Researcher: The target is a DUF2750 domain-containing protein from Aquisalimonas: MTDIGDQPLDASYEAFLEAVVDSGLVWGLCDDEGWAMVPSADDDEAMVMPFWSSEGGATACASGEWDGFVAEPLPLEDFMEQWLPGMEGDGHRAGVDWSADLDGVEVPPLELQADLEATLVGRDDEDE

The starting binder is an antibody Fv: VH: DVQLQESGPSLVKPSQTLSLTCSVTGDSITRDEWSWIRKFPGNRLEYMGYVSPFGSTFYNPSLKSRISITRDTSKNQYYLDLNSVTTEDTATYYCANDMKGYWGQGTLVTVSA VL: DIVLTQSPATLSVTPGNSVSLSCRASQSVKEVLHWYQQKSHESPRLLIKYASIKLSGIPSRFSGSGSGTDFTLSINSVETEDFGMYFCQQHGNSQITFGGGTKLEIK

Structure prediction before any mutation:
């Protein structure tokens, strides 16, 4: 019997979770009108809002269709408490640490929220 | 250029609802966060709340039972309602996208019988 | 609750001199600490966001530093237009709160 729920998360995804919990920030791309979104590669009816664990990661993607966008931080508390639930309600997905060629995973917002909550609980226990 | 303008009454009686409108021009409100912040006499600032790009809201816990922030994207406006006001709610009220540095001029609201 | 303590409460300075304003948090806010200026009869003005990111149009004499619990706003060579109130603000938890402020005044 294989415990499917015990499979480790992708290493880059786990690195994203730990980095954003450590910094308390998540980075996106913004222009004068707001935050970047793109059609989902996996679901014809969904939009994706991409996020990065670092300013540099986001900036590397500010080209092509996102030419003129700049990296913008968002507090982790706002991301988890207001943005992810709102994205779920709108049927959006979260992009996570996409590469400069815009390659990466799309995560359902409430799944990402739960993973962030689990990461925070792990750190709080260590910090006591 | 993005501009914000508060509008609404300058005088409100205790126990009534304070209702303010923020009109935004030069940018759509649908893709960003928009907030209400107030300044009391004596130079104390209070962050009241915001509406997210998705219509979800954050409210200062001290105001949560009395505050409502809503928006009308077709008019490019968002609103503050503060219920059951007292004289302690006398303040200058600002609408803002504060993380991008956009502010209204502020509107003084006096709560007095 | 996170308490922000700003010091000094009042800072008197001759234009041309440099100053540092302190903000201390009662527990870590990581880097989610912002600096505002409030001059008489003007809207609040965000100077520095996330401890060290200067907003567009803010003079080069302003800078921010710190993380965790200890934060500093520095003003090199104070100019007469810099006098007014300075507030720190945190969002390191589920609250957004301001400090009590530092008044920067002419000596």
């Amino acid at each position: 019997m294989t415990d499917i729920g015990d499979q480790p998360l992708d290493a880059s995804y786990e690195a994203f979770l730990e980095a954003v919990v450590d910094s308390g920030l998540v980075w996106g791309l913004c222009d004068d009108e707001g935050w970047a979104m793109v059609p989902s590669a996996d679901d014809d009816e969904a939009m994706v809002m991409p996020f990065w664990s670092s300013e540099g990661g986001a900036t590397a993607c500010a080209s092509g269709e996102w030419d003129g966008f700049v990296a913008e931080p968002l507090p982790l508390e706002d991301f988890m408490e207001q943005w992810l639930p709102g994205m779920e309600g709108d049927g959006h997905r979260a992009g996570v640490d996409w590469s400069a060629d815009l390659d990466g995973v799309e995560v359902p917002p409430l799944e990402l929220q739960a993973d962030l909550e689990a990461t925070l609980v792990g750190r709080d226990d260590e910090d006591e | 250029d993005v501009q914000l303008q508060e509008s609404g009454p300058s005088l409100v009686k205790p126990s009534q609802t304070l209702s303010l409108t923020c009109s935004v021009t030069g940018d759509s409100i649908t893709r960003d966060e928009w907030s209400w912040i107030r300044k009391f006499p004596g130079n104390r600032l209070e962050y009241m709340g915001y509406v997210s790009p998705f219509g979800s809201t954050f409210y200062n816990p001290s105001l949560k039972s009395r505050i409502s922030i809503t928006r009308d994207t077709s008019k490019n406006q968002y609103y503050l309602d503060l219920n059951s006001v007292t004289t302690e709610d006398t303040a200058t009220y600002y609408c803002a996208n504060d993380m991008k540095g956009y502010w209204g001029q502020g509107t003084l609201v006096t709560v007095s019988a | 609750d996170i308490v922000l303590t700003q010091s000094p409460a009042t800072l008197s300075v001759t234009p041309g001199n440099s100053v540092s304003l302190s903000c201390r948090a009662s527990q870590s806010v990581k880097e989610v600490l912002h600096w505002y200026q409030q001059k008489s009869h003007e809207s609040p003005r965000l100077l520095i966001k996330y401890a060290s990111i200067k907003l567009s149009g803010i003079p080069s004499r302003f800078s921010g530093s710190g993380s965790g619990t200890d934060f500093t706003l520095s003003i090199n060579s104070v100019e007469t237009e810099d006098f007014g109130m300075y507030f720190c603000q945190q969002h390191g938890n589920s609250q957004i709160t301001f400090g009590g402020g530092t008044k920067l005044e002419i000596k």

Where do they meet?

Modeller: The heavy chain (HC) covers target Asp78, Gln82, Trp83 and Met87, in helices, and a loop around Trp35. The light chain (LC) lies against target Leu25, Pro73 and Pro75. Numbering is sequential along each chain. All structures and binding effects are computed by a predictive model, not measured.

Researcher: What does LC Glu31→Gln do? This CDR-L1 glutamate only grazes target Leu25.

Modeller: Predicted binding is about the same, so the starting design remains the template, the best so far. Glutamine finds no steady contact, suggesting that the charge matters little here.

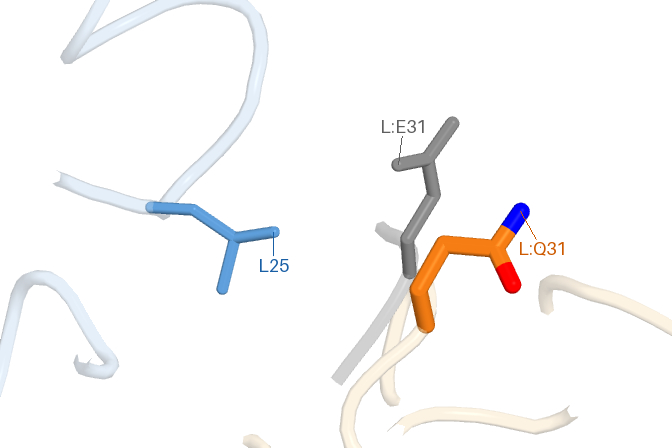
LC Glu31→Gln beside target Leu25, with the old side chain gray, the new one orange and target residues blue. Throughout, dashed lines are the polar contacts of just the one model drawn; the text goes by what most predictions agree on, which may be fewer bonds.

Researcher: And HC Met99→Leu, in CDR-H3, where methionine hardly reaches target Glu72?

Modeller: The modelled interaction gets stronger, and this becomes the template. Leucine rests on target Pro75, whose nonpolar ring probably suits a compact, branched side chain. HC Lys100 now meets target Glu72, and HC Ser56 and Thr57 gain hydrogen bonds to target Gln82, although some hydrogen bonds elsewhere disappear.

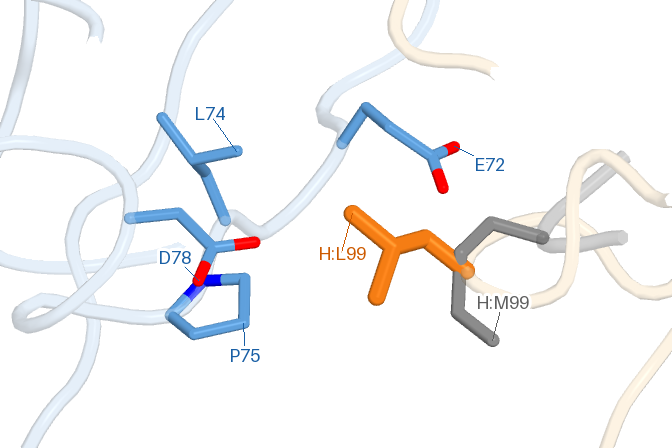
HC Met99→Leu with target Glu72, Leu74, Pro75 and Asp78.

Researcher: HC Phe54, in CDR-H2, lies against target Trp83, Gly86 and Met87. What about Phe54→Tyr?

Modeller: It ranks about level, and phenylalanine stays. Tyrosine trades target Trp83 for Met49, Asp90 and a hydrogen bond to His92, while HC Ser56 loses its bond to target Gln82. Gains and losses may cancel.

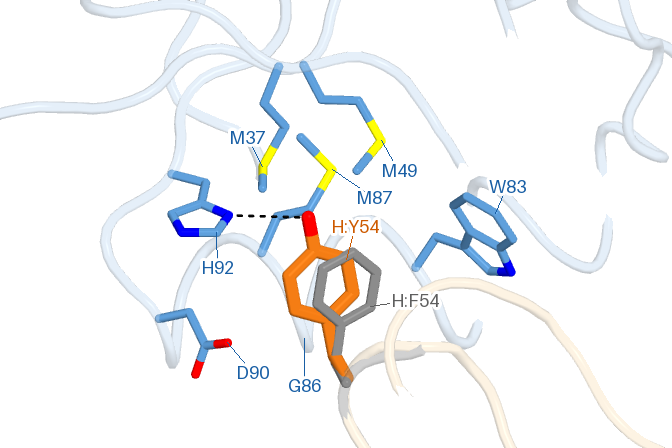
HC Phe54→Tyr among target Met49, Trp83, Met87 and His92.

Researcher: HC Thr57 hydrogen-bonds to target Gln82 through its own backbone. How does Thr57→Gln fare?

Modeller: It is a poorer predicted binder and is dropped. The backbone bond survives, but HC Leu99 loses target Pro75. The effect may be indirect, since the local contacts don't explain it.

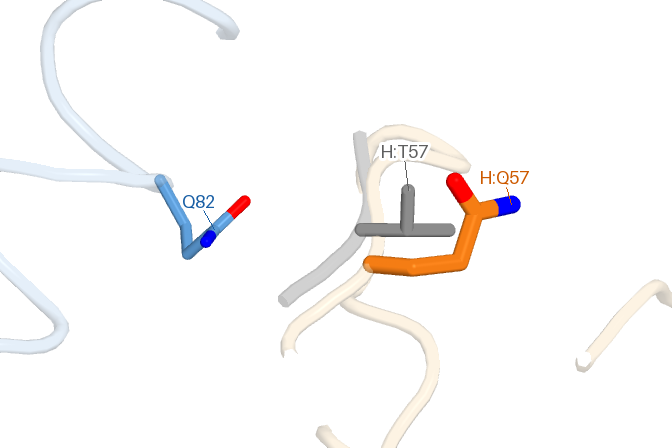
HC Thr57→Gln next to target Gln82.

Researcher: What of LC Gly92→Ser, in CDR-L3, where glycine just brushes target Glu77?

Modeller: That is predicted to weaken binding greatly, so glycine stays. Serine touches Glu77 just as lightly, and LC Ser94 even gains a hydrogen bond to target Glu81. The contacts offer no explanation; perhaps the loop needs a backbone shape that favors glycine.

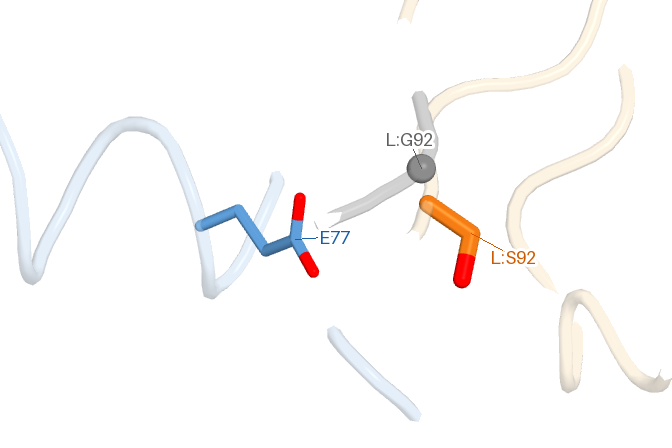
LC Gly92→Ser near target Glu77.

Researcher: HC Ser52 has only marginal contact with target Gln82. What happens with Ser52→Glu?

Modeller: The variant ranks lower and is set aside. Glutamate presses against target Gln82 and Trp83, but HC Phe54 loses Trp83, and HC Ser56 and Thr57 lose their bonds to Gln82. The longer side chain seems to displace its neighbors.

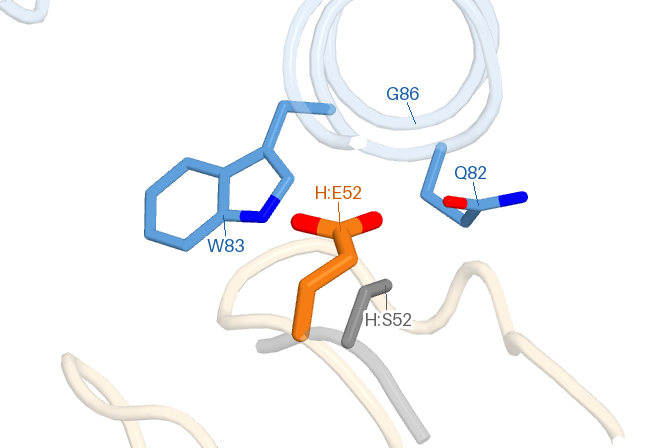
HC Ser52→Glu with target Gln82, Trp83 and Gly86.

Researcher: HC Glu33, in CDR-H1, touches target Asp78 despite their like charges, and both contacts and hydrogen-bonds to target Trp83. What about Glu33→Tyr?

Modeller: The modelled interaction gets much weaker, and glutamate is retained. The variant cannot be placed reliably, so its contacts are unknown. Losing the Trp83 bond and fitting in a bulky ring plausibly cost more than relieving the repulsion saves.

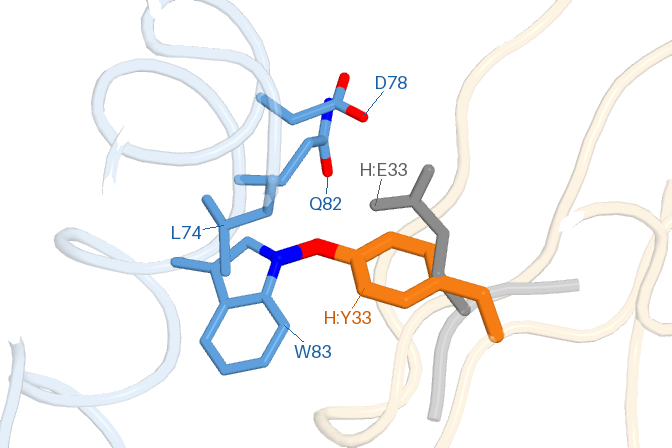
HC Glu33→Tyr with target Asp78, Gln82 and Trp83.

Researcher: And HC Arg31→Lys? In the template, arginine lies on target Glu33 and Gly34 and hydrogen-bonds to the backbone of target Trp35.

Modeller: This change is predicted to improve binding and joins HC Leu99 in the template. Lysine keeps the packing and bonds to Trp35 through its own backbone. A slimmer cation may fit this acidic loop better, though such similar contacts leave the reason uncertain.

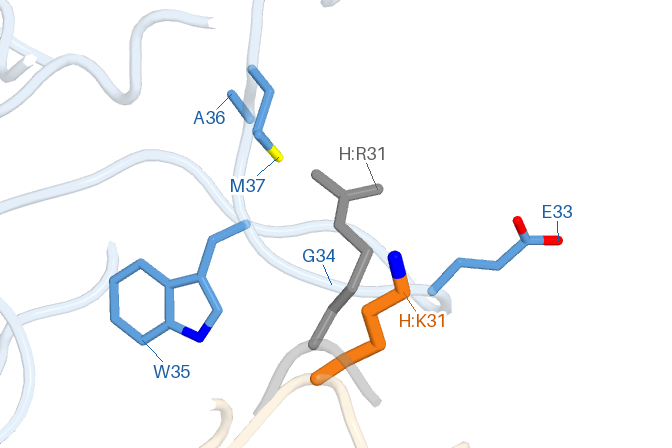
HC Arg31→Lys against target Glu33, Gly34 and Trp35.

Researcher: LC Tyr50, in CDR-L2, covers target Leu25, Pro73 and Pro75. What does Tyr50→Glu do?

Modeller: Predicted binding hardly moves, so the template stands. Glutamate keeps Leu25 and Pro73 but loses Pro75. LC Val32 gains contact with target Leu25, which may compensate.

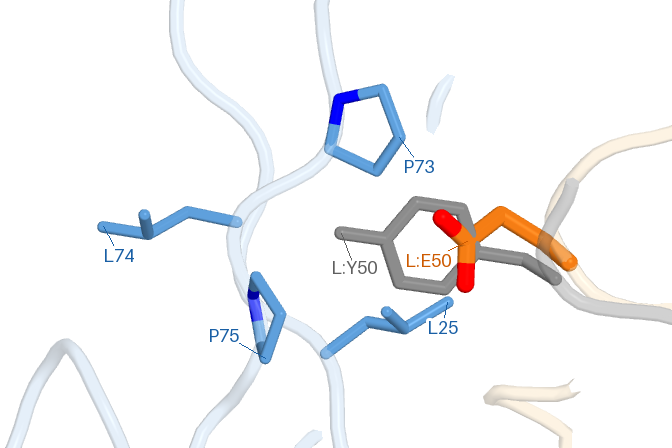
LC Tyr50→Glu beside target Leu25, Pro73 and Pro75.

Researcher: How about HC Ser56→Trp, given serine's hydrogen bond to target Gln82?

Modeller: It is predicted to impair binding and isn't kept. Tryptophan spreads over target Gln82, Pro85 and Gly86 but lacks that bond. Although HC Tyr50 and Ser52 gain bonds to Gln82, a small polar side chain apparently suits this spot better.

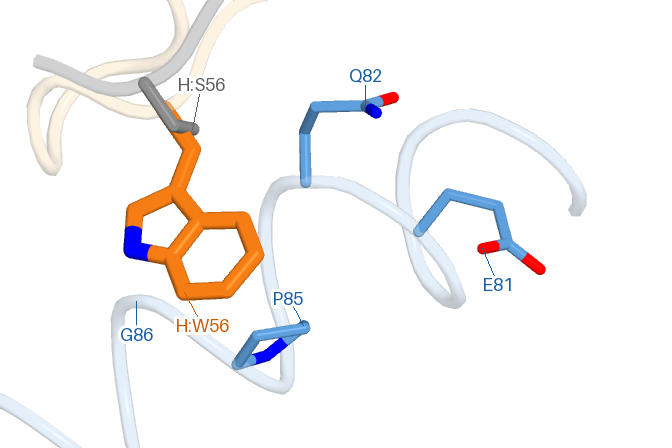
HC Ser56→Trp with target Gln82, Pro85 and Gly86.

Researcher: And HC Ser56→Asn, replacing that same partner of target Gln82?

Modeller: The ranking is essentially unchanged, and serine stays. Asparagine hydrogen-bonds to both the side chain and backbone of Gln82, so it probably fills serine's role.

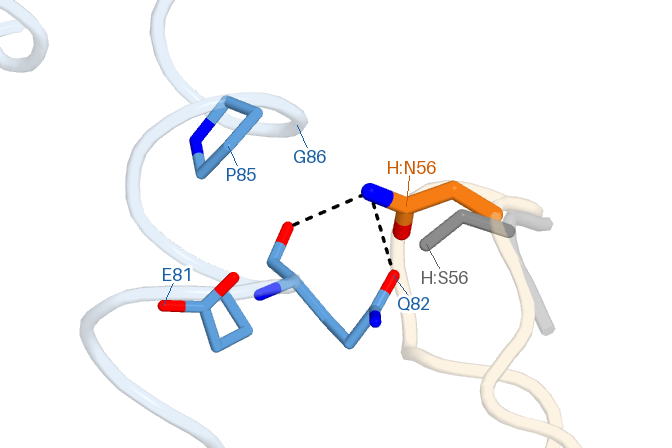
HC Ser56→Asn with target Glu81, Gln82 and Pro85.

Researcher: What about HC Phe54→Gln, where the ring meets target Trp83, Gly86 and Met87?

Modeller: It is a far poorer predicted binder and is discarded. No trustworthy arrangement of the complex emerges. Since tyrosine is tolerated, this largely nonpolar patch likely needs a broad ring that flexible, polar glutamine cannot mimic.

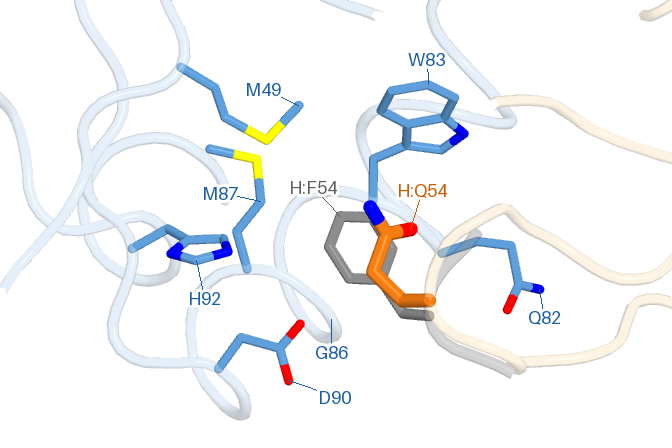
HC Phe54→Gln, laid onto the template's pose, among target Trp83, Gly86 and Met87.

Researcher: HC Tyr50 leans on target Asp78 and Gln82, hydrogen-bonding to the aspartate. What follows from Tyr50→Glu?

Modeller: The modelled interaction gets weaker, so tyrosine remains. Glutamate bonds to Gln82 but puts a negative charge beside Asp78. Exchanging a hydrogen bond there for repulsion is the likely cost.

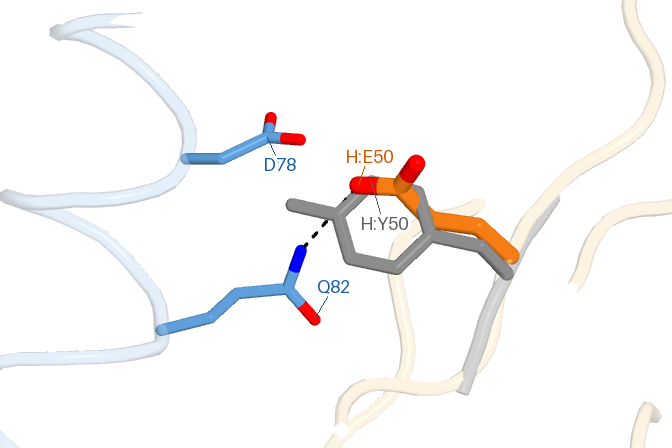
HC Tyr50→Glu facing target Asp78 and Gln82.

Researcher: And LC Tyr50→Phe, at the ring over target Leu25, Pro73 and Pro75?

Modeller: It ranks alongside the template and isn't adopted. Phenylalanine preserves those contacts and adds target Leu74. With glutamate also tolerated, neither the hydroxyl nor the ring appears essential.

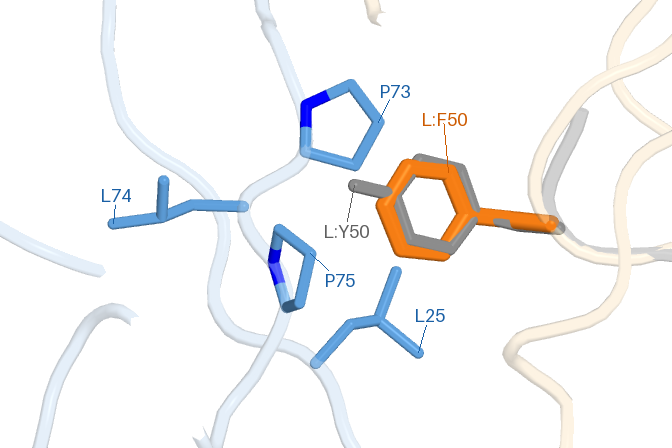
LC Tyr50→Phe over target Leu25, Pro73, Leu74 and Pro75.

Researcher: Which design is best overall?

Modeller: The one carrying HC Met99→Leu and HC Arg31→Lys, a far better predicted binder than the start: VH: DVQLQESGPSLVKPSQTLSLTCSVTGDSITKDEWSWIRKFPGNRLEYMGYVSPFGSTFYNPSLKSRISITRDTSKNQYYLDLNSVTTEDTATYYCANDLKGYWGQGTLVTVSA VL: DIVLTQSPATLSVTPGNSVSLSCRASQSVKEVLHWYQQKSHESPRLLIKYASIKLSGIPSRFSGSGSGTDFTLSINSVETEDFGMYFCQQHGNSQITFGGGTKLEIK

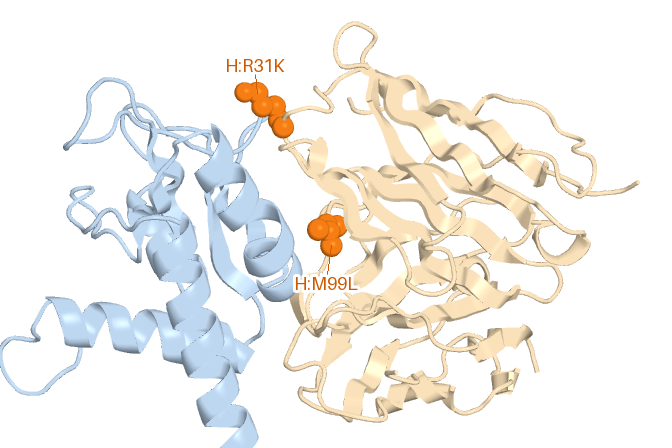
The final complex, target pale blue and binder pale orange, with HC Lys31 and Leu99 as orange spheres.

Researcher: What does this target want from a binder?

Modeller: The predictions favor an aromatic ring at HC 54 against target Gly86 and Met87, glutamate at HC 33 bonding to target Trp83, and tyrosine at HC 50 bonding to target Asp78. Around these, they favor a small polar partner for target Gln82 at HC 56, leucine at HC 99 on target Pro75, and lysine at HC 31 along the acidic loop. LC 31 and LC 50 look more permissive.

They argue against glutamate at HC 50 or 52, bulky rings at HC 33 or 56, and glutamine at HC 54. They also favor keeping LC Gly92 and HC Thr57, which seem to matter more than their sparse contacts suggest.